# Side-chain edits in a minibinder for a bacterial STAS/SEC14 domain-containing protein

The target is a STAS/SEC14 domain-containing protein from bacteria.

Target sequence: MSKTVILETDYATLWYHPEAKIVHHEFHRFIHGDQFRGVLEKGLEIFKQYGAHKWLSDDRKNSALSKADSEWGLGDWNPRVFASGWKYWAVVMPDKRVGQMNMDWLMRENIKNGLTIKVFEDADEALAWLESVE

Starting binder sequence: SEKEKLLKDLENFSPEVIKGLFKLKFGFELKNYEKLKDEFLKKNEKNESIQKIHRILMEGPKEGEEELFEELMKKLLERFKEEFGEEEEEEIMQ

Computed backbone of the complex, before any changes:
Amino acid sequence: MSKTVILETDYATLWYHPEAKIVHHEFHRFIHGDQFRGVLEKGLEIFKQYGAHKWLSDDRKNSALSKADSEWGLGDWNPRVFASGWKYWAVVMPDKRVGQMNMDWLMRENIKNGLTIKVFEDADEALAWLESVE
Amino acid sequence: SEKEKLLKDLENFSPEVIKGLFKLKFGFELKNYEKLKDEFLKKNEKNESIQKIHRILMEGPKEGEEELFEELMKKLLERFKEEFGEEEEEEIMQ
Repeated sequence: MSKTVILETDYATLWYHPEAKIVHHEFHRFIHGDQFRGVLEKGLEIFKQYGAHKWLSDDRKNSALSKADSEWGLGDWNPRVFASGWKYWAVVMPDKRVGQMNMDWLMRENIKNGLTIKVFEDADEALAWLESVE
Repeated sequence: SEKEKLLKDLENFSPEVIKGLFKLKFGFELKNYEKLKDEFLKKNEKNESIQKIHRILMEGPKEGEEELFEELMKKLLERFKEEFGEEEEEEIMQ
């Protein structure tokens, strides 16, 4: 299937899958601050540019966010991405326990905004699900 | 090393502060933590390691502190489990 590499760095890769309109990131290690927020900002640009509503987070190599980054994500980035029409979130959970706990909390906060969330063991399964929904 | 000292100092935080830091990090509103935080930080205002641990956990790591942040988070979870058990950890996550 076609996909476009939007961002490729040593800490993250961001793809756009045009056929199903999926924004897809993979973090390659724990990141924070401008690196973390920059990936999310670029994905939001893609949401706006193409009218996308589906996001795949492959967070297996990530960890818990700093408090500053989680507050930014929930307080600043979330309102903007939901206004852009985010509807489906496929999550591949972090391998580390503290990352899992952080992601569980983020999912609980995001489901309050009407987001449909599912957890998967790998990115291929997550992608297939996102391709199957409207 | 500084990392080893900070991890050891975090191990010595009181159970109440451990619980507060853990709950704040994972999104629970903790109405009394601001008071507890203010008292703890004031009591330890001259303790550079305690101030640094708190900054890193609450404000996030600076460049180059990423591994330290991850180790401090791991230690915080370990301390929480020791003080309150795995069942309370799971209850908090519900």

All structures and binding effects described here are predicted by computation, and none has been measured in an experiment.

## Helix 6 beside target Arg97

The first edit, p.Glu89Ile in binder helix 6, appears highly beneficial to predicted binding relative to the starting design. Binder Glu89 forms a salt bridge with target Arg97 and rests against target Met101. Isoleucine only grazes that methionine, and binder Glu86 takes over the pairing with the arginine. The gain may come from placing a modest hydrophobic group, instead of a charge, beside a nonpolar side chain. This variant becomes the working design, the basis for further edits and comparisons.

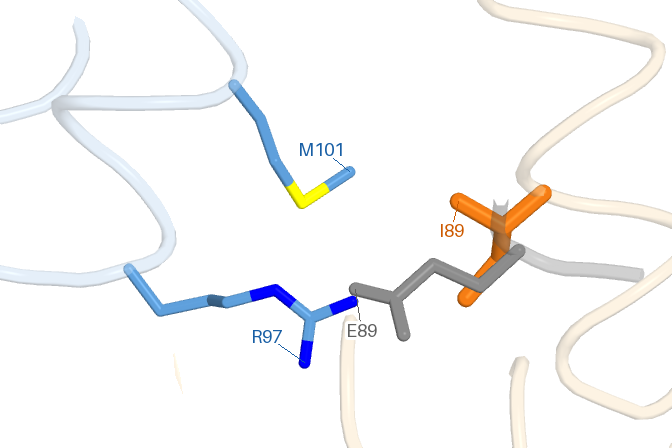
Binder edit p.Glu89Ile, with the old side chain in gray, the new one in orange, and target Arg97 and Met101 in blue. Throughout, dashed lines are the polar contacts of just the one model drawn; the description keeps to bonds found in a majority of the models.

## Helix 2 and the loop near target Trp105

Binding is next examined for the p.Phe26Met variant, and the predicted result is parity with the working design. In binder helix 2, Phe26 lies against target Met101 and Asn102, and its backbone hydrogen-bonds to target Trp105. Methionine makes only glancing contact with target Lys67, Met101 and Trp105, while binder Lys25 gains contact with target Ser66. The aromatic ring seems dispensable, but the edit is not adopted.

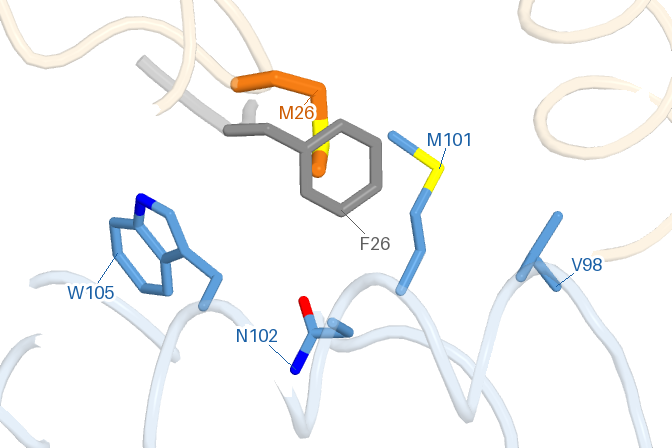
Binder edit p.Phe26Met beside target Val98, Met101, Asn102 and Trp105.

At the same position, p.Phe26Glu is expected to weaken binding severely. The binder can no longer be placed reliably on the target, so the glutamate's contacts are unknown. Since phenylalanine and methionine are both accepted, a likely cause is the cost of stripping water from a carboxylate next to target Met101. The working design is unchanged.

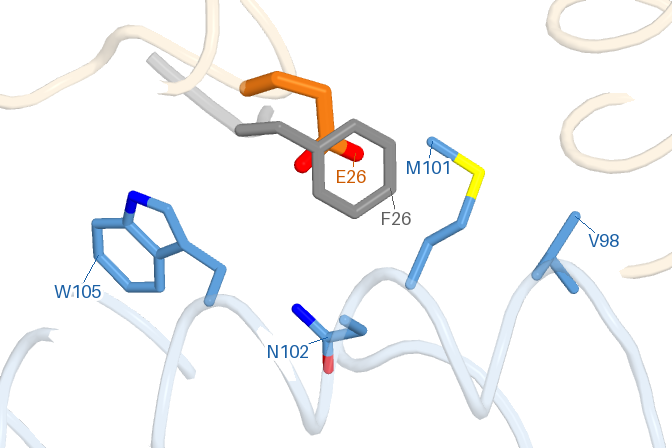
Binder edit p.Phe26Glu, shown with target Val98, Met101, Asn102 and Trp105.

Swapping in p.Phe28Arg, in the loop after helix 2, is predicted to leave a much weaker binder. Binder Phe28 leans on target Trp105, an aromatic pairing that can shield both rings from water. With arginine, no dependable model of the complex emerges. A flexible, charged side chain is probably a poor replacement for that ring, and phenylalanine stays.

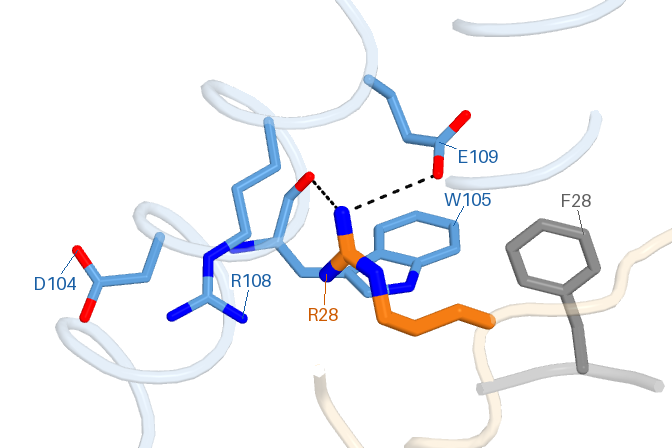
Binder edit p.Phe28Arg with target Asp104, Trp105, Arg108 and Glu109.

As for p.Glu29Ser, one residue along the loop, the binder ends up binding better in the prediction. Binder Glu29 has no persistent partner on the target, whereas serine forms a hydrogen bond to target Trp105. A small hydroxyl group suits the polar edge of a tryptophan, although removing the glutamate's charge or bulk could matter as much. The edit joins p.Glu89Ile in the working design.

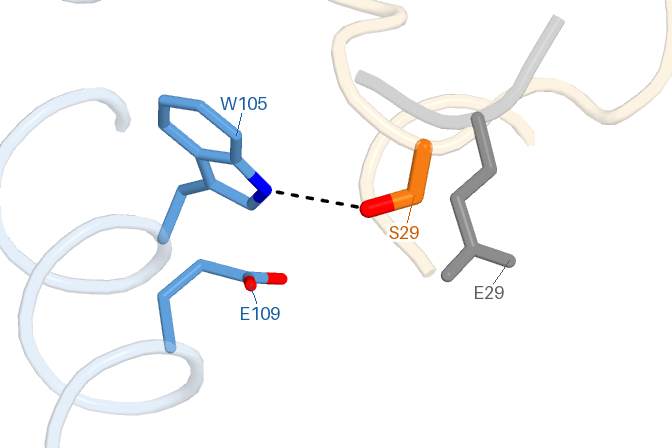
Binder edit p.Glu29Ser near target Trp105 and Glu109, with the old binder superimposed on the new pose.

## Contacts with target Val98, Lys67 and Phe30

In binder helix 5, p.Leu77Asn appears inconsequential for predicted binding. Leucine contacts target Arg97, Val98 and Met101, and the similarly sized asparagine still reaches the valine and methionine. Binder Ser29 loses its hydrogen bond to target Trp105, and binder Met73 loses contact with target Val98. However, binder Lys81 no longer sits close to the like charge of target Arg97, a relief that may offset those losses. Leucine is retained.

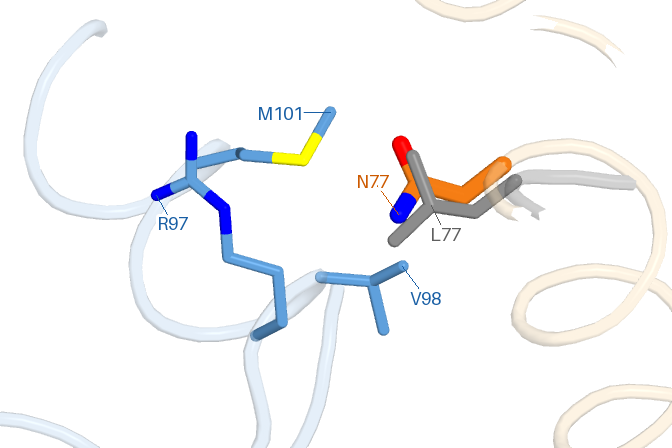
Binder edit p.Leu77Asn beside target Arg97, Val98 and Met101.

When binding is computed for the p.Tyr33Phe variant, the result is about level with the working design. Tyr33, in binder helix 3, rests against target Lys67, and phenylalanine does the same. The two side chains differ only by a hydroxyl group, which therefore seems to contribute little. The edit is not carried forward.

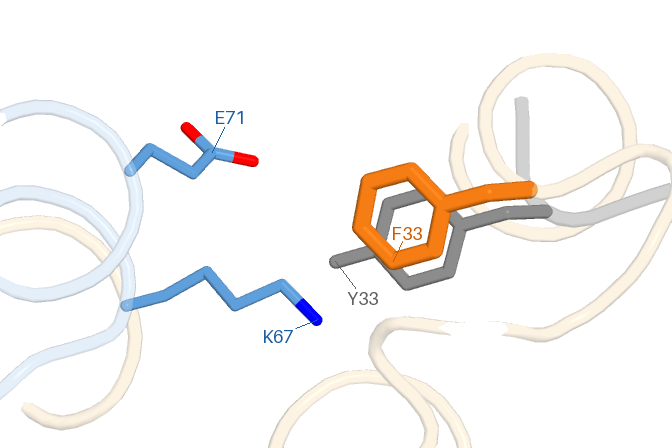
Binder edit p.Tyr33Phe with target Lys67 and Glu71.

The edit p.Pro61His is expected to weaken binding greatly. Binder Pro61, in the loop between helices 4 and 5, nestles against Phe30 and His32 in a target loop. The histidine variant yields no trustworthy bound arrangement. Proline offers aromatic neighbors a compact nonpolar ring and also restrains its own backbone, and losing either property could account for the result. The working design keeps proline.

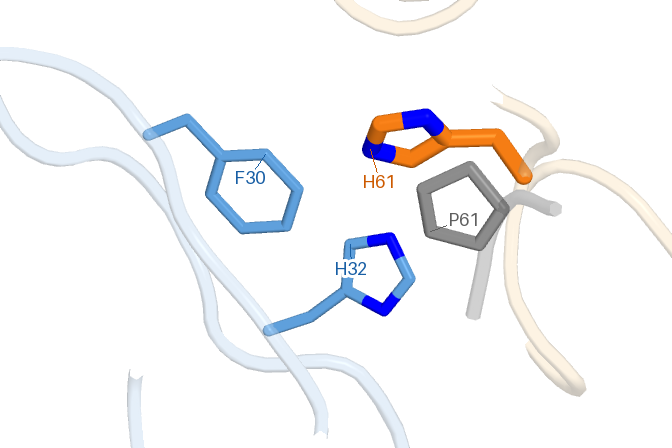
Binder edit p.Pro61His beside target Phe30 and His32.

Introducing p.Tyr33Gln is predicted to leave an about equally good binder. Where the tyrosine ring lies against target Lys67, the glutamine amide hydrogen-bonds to it, so one kind of contact may stand in for the other. The bond from binder Ser29 to target Trp105 again disappears without an evident penalty. Tyrosine remains in the working design.

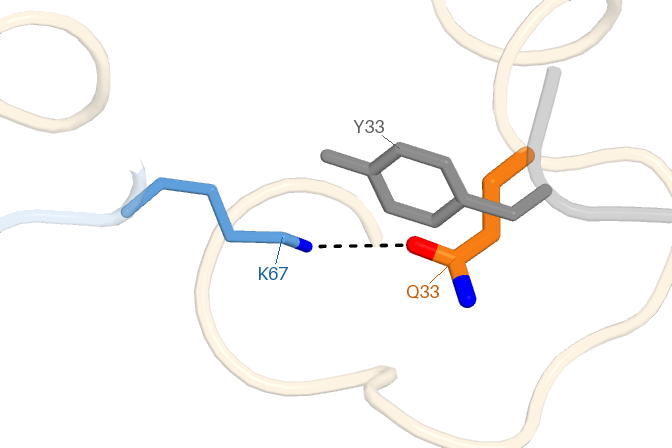
Binder edit p.Tyr33Gln next to target Lys67.

## Along the target helix bearing Met101 and Arg108

As for p.Ile89Trp, the binder ends up with poorer predicted binding. Binder Ile89 only brushes target Arg97 and Met101, while tryptophan settles against the methionine. Other contacts shift as well. Binder Phe28 trades target Lys67 for Leu74, binder Lys25 gains target Lys67, and binder Phe69 gains target Ala64. Meanwhile, binder Phe26 loses target Val98, and binder Ser29 loses its bond to target Trp105. The bulky ring may improve its own packing at the expense of the overall fit, and isoleucine is kept.

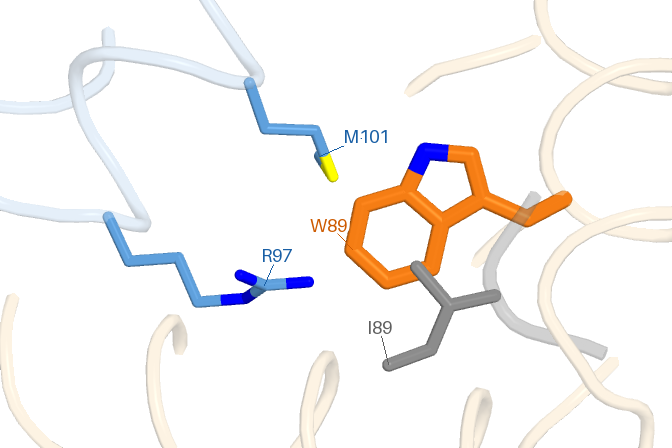
Binder edit p.Ile89Trp with target Arg97 and Met101.

Tried again, now in a binder carrying Ser29, p.Phe26Met appears beneficial to predicted binding. Phenylalanine here contacts target Val98 and Met101, and methionine keeps only the latter. The backbone of binder Gly27 gains a hydrogen bond to target Lys67, and binder Glu90 gains a salt bridge with target Arg108. Hydrogen bonds are lost between binder Ser29 and target Trp105, and between the backbone of binder Met93 and target Arg108.

A flexible hydrophobic side chain may let the adjoining loop settle differently. The same edit is neutral when the binder has Glu29, which suggests that its value depends on its neighbors. It now enters the working design.

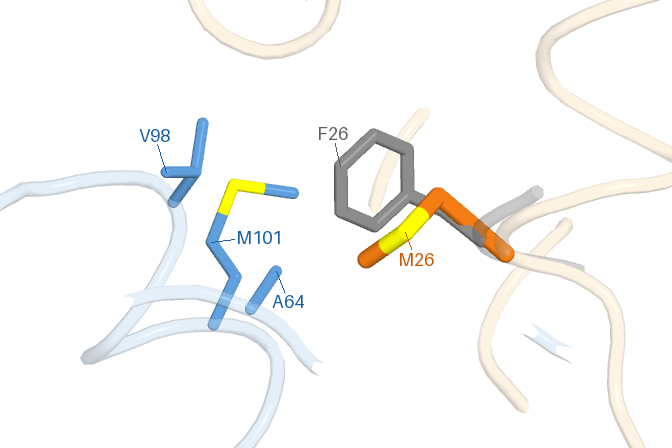
Binder edit p.Phe26Met, shown with target Ala64, Val98 and Met101.

Binding is then modelled for the p.Met93Glu variant, and the result is a large loss relative to the working design. Met93, in binder helix 6, lies against target Met101. Glutamate instead engages target Arg108 through a salt bridge and a backbone hydrogen bond, while binder Glu90 loses its own bridge to that arginine. The edit thus seems to give up a hydrophobic contact merely to exchange one ion pair for another. It is set aside.

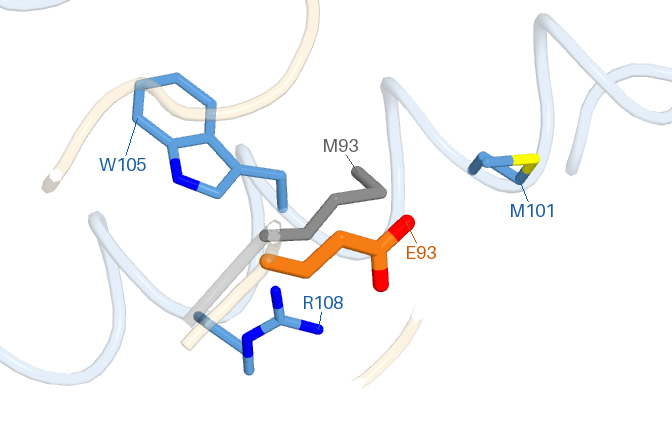
Binder edit p.Met93Glu with target Met101, Trp105 and Arg108.

## The target loops and the helix at Lys67

In binder helix 2, p.Lys25Arg is expected to weaken binding sharply. Lysine hydrogen-bonds to the backbone of target Leu65 and lies along target Ser66. Arginine keeps the hydrogen bond but shifts its packing to target Lys67. The links from binder Gly27 to target Lys67 and from binder Glu90 to target Arg108 disappear, although the backbone of binder Met93 regains its bond to that arginine. Because the charge is unchanged, the broader guanidinium group is the likely misfit. Lysine stays.

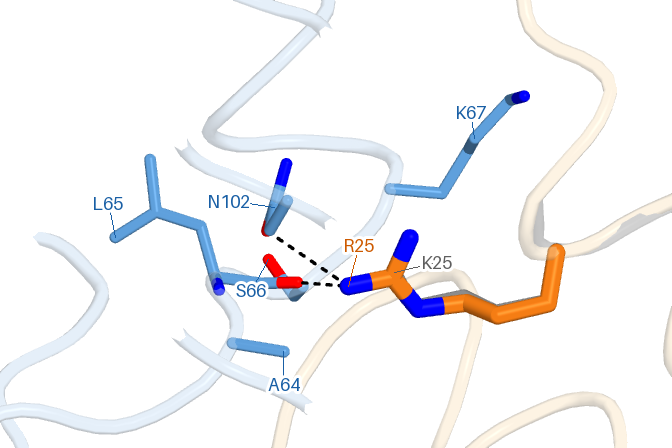
Binder edit p.Lys25Arg among target Ala64, Leu65, Ser66, Lys67 and Asn102.

Swapping in p.Pro61Thr is predicted to leave a far weaker binder. Proline sits against target Phe30 and His32, but the threonine variant has no reliable placement from which to read contacts. Small threonine fares much like the larger histidine, so the requirement is probably for proline's shape or rigidity and not simply its size. The edit is dropped.

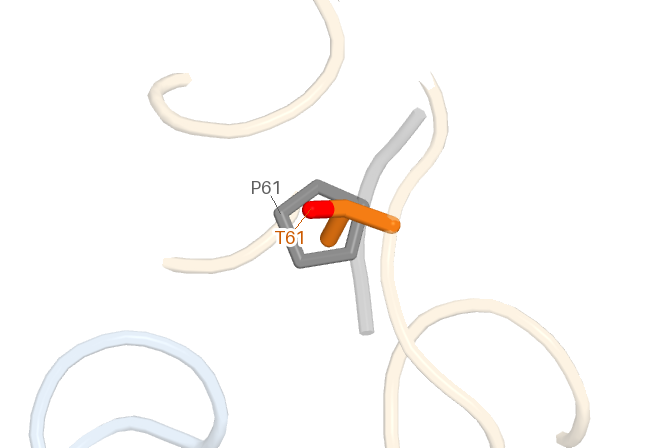
Binder edit p.Pro61Thr, with the old binder superimposed on the new pose and no target residue near enough to be drawn.

As for p.Phe69Val in helix 5, the binder ends up binding much worse in the model. Binder Phe69 spans target Phe30, Ala64 and Ser66, joining separate loop segments. With valine, the position of the binder on the target becomes uncertain. Valine is hydrophobic but presumably too short to cover this surface, and its branching also suits a helix less well. Phenylalanine is retained.

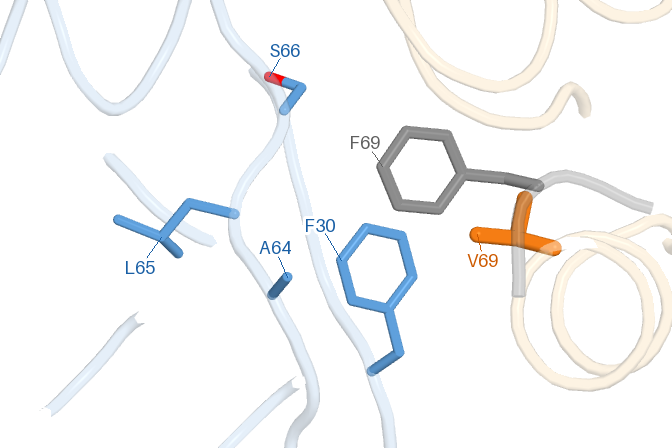
Binder edit p.Phe69Val with target Phe30, Ala64, Leu65 and Ser66.

At the same site, p.Phe69Trp appears detrimental to predicted binding, though less so than valine. Tryptophan keeps the phenylalanine's partners, adds target Leu65 and hydrogen-bonds to the backbone of target Ala64. Next door, binder Glu70 stops packing against target Phe30 and Ser63 and rests on target Lys96. Binder Gly27 loses its backbone bond to target Lys67, while binder Met93 regains one to target Arg108. The larger ring may disturb its neighbors more than its added contacts repay, and it is not adopted.

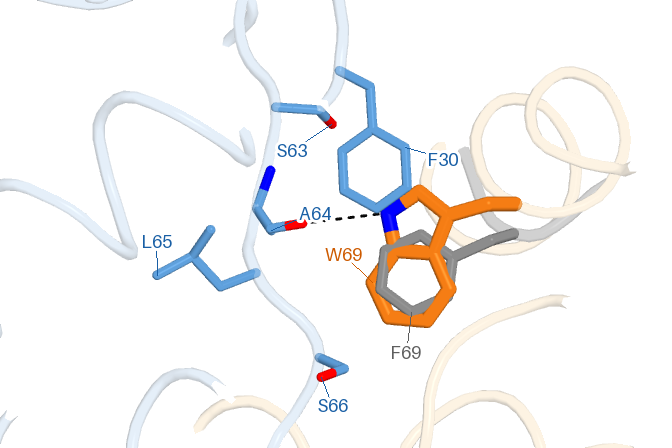
Binder edit p.Phe69Trp beside target Phe30, Ser63, Ala64, Leu65 and Ser66.

For the p.Met58Trp variant, computed binding shows a large loss against the working design. Met58, in binder helix 4, makes backbone-to-backbone hydrogen bonds with target Lys67 and Ala68 and lies against that lysine. Tryptophan preserves all of this and also reaches target Glu71, while binder Leu77 loses contact with target Arg97. These small changes do not explain so large an effect. Methionine stays.

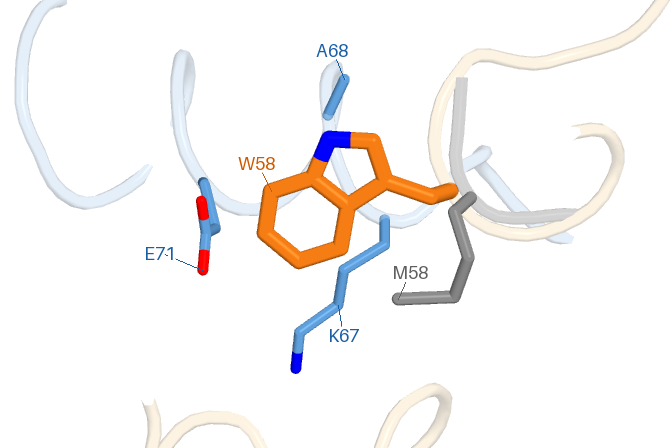
Binder edit p.Met58Trp with target Lys67, Ala68 and Glu71.

## The interface as a whole

The best design of the series carries p.Phe26Met, p.Glu29Ser and p.Glu89Ile. It is predicted to bind far better than the starting design, and its interface is modelled with confidence.

Final binder sequence: SEKEKLLKDLENFSPEVIKGLFKLKMGFSLKNYEKLKDEFLKKNEKNESIQKIHRILMEGPKEGEEELFEELMKKLLERFKEEFGEEEIEEIMQ

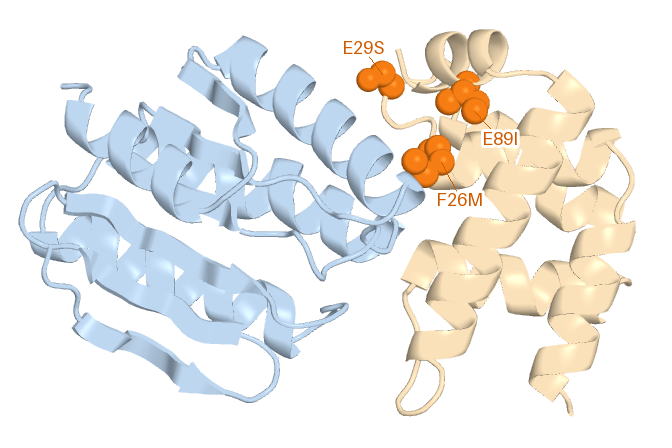
The final complex, with the target in pale blue, the binder in pale orange and the side chains that differ from the start as orange spheres.

Against the target loops bearing Phe30, His32 and Ser63 to Ser66, the predictions favor closely matched binder side chains: proline at 61, phenylalanine at 69 and lysine at 25. Even chemically similar replacements at 25 and 69 reduce predicted binding. Nearby, target Lys67 is held largely by the binder's backbone, and methionine is favored over tryptophan at binder position 58.

Along the target helix bearing Met101 and Trp105, the predictions favor nonpolar binder residues: methionine at 26 when Ser29 is present, phenylalanine at 28, isoleucine at 89 and methionine at 93. Serine is preferred to glutamate at 29, although its hydrogen bond does not persist in the final design. Binder Glu86 and Glu90 supply the charged partners for target Arg97 and Arg108, and binder positions 33 and 77 tolerate the replacements tried.

The predictions argue against the charged residues tried at binder positions 26, 28, 89 and 93, and against tryptophan at 58, 69 or 89. On this target, an added contact often fails to improve modelled binding when established contacts are lost along with it.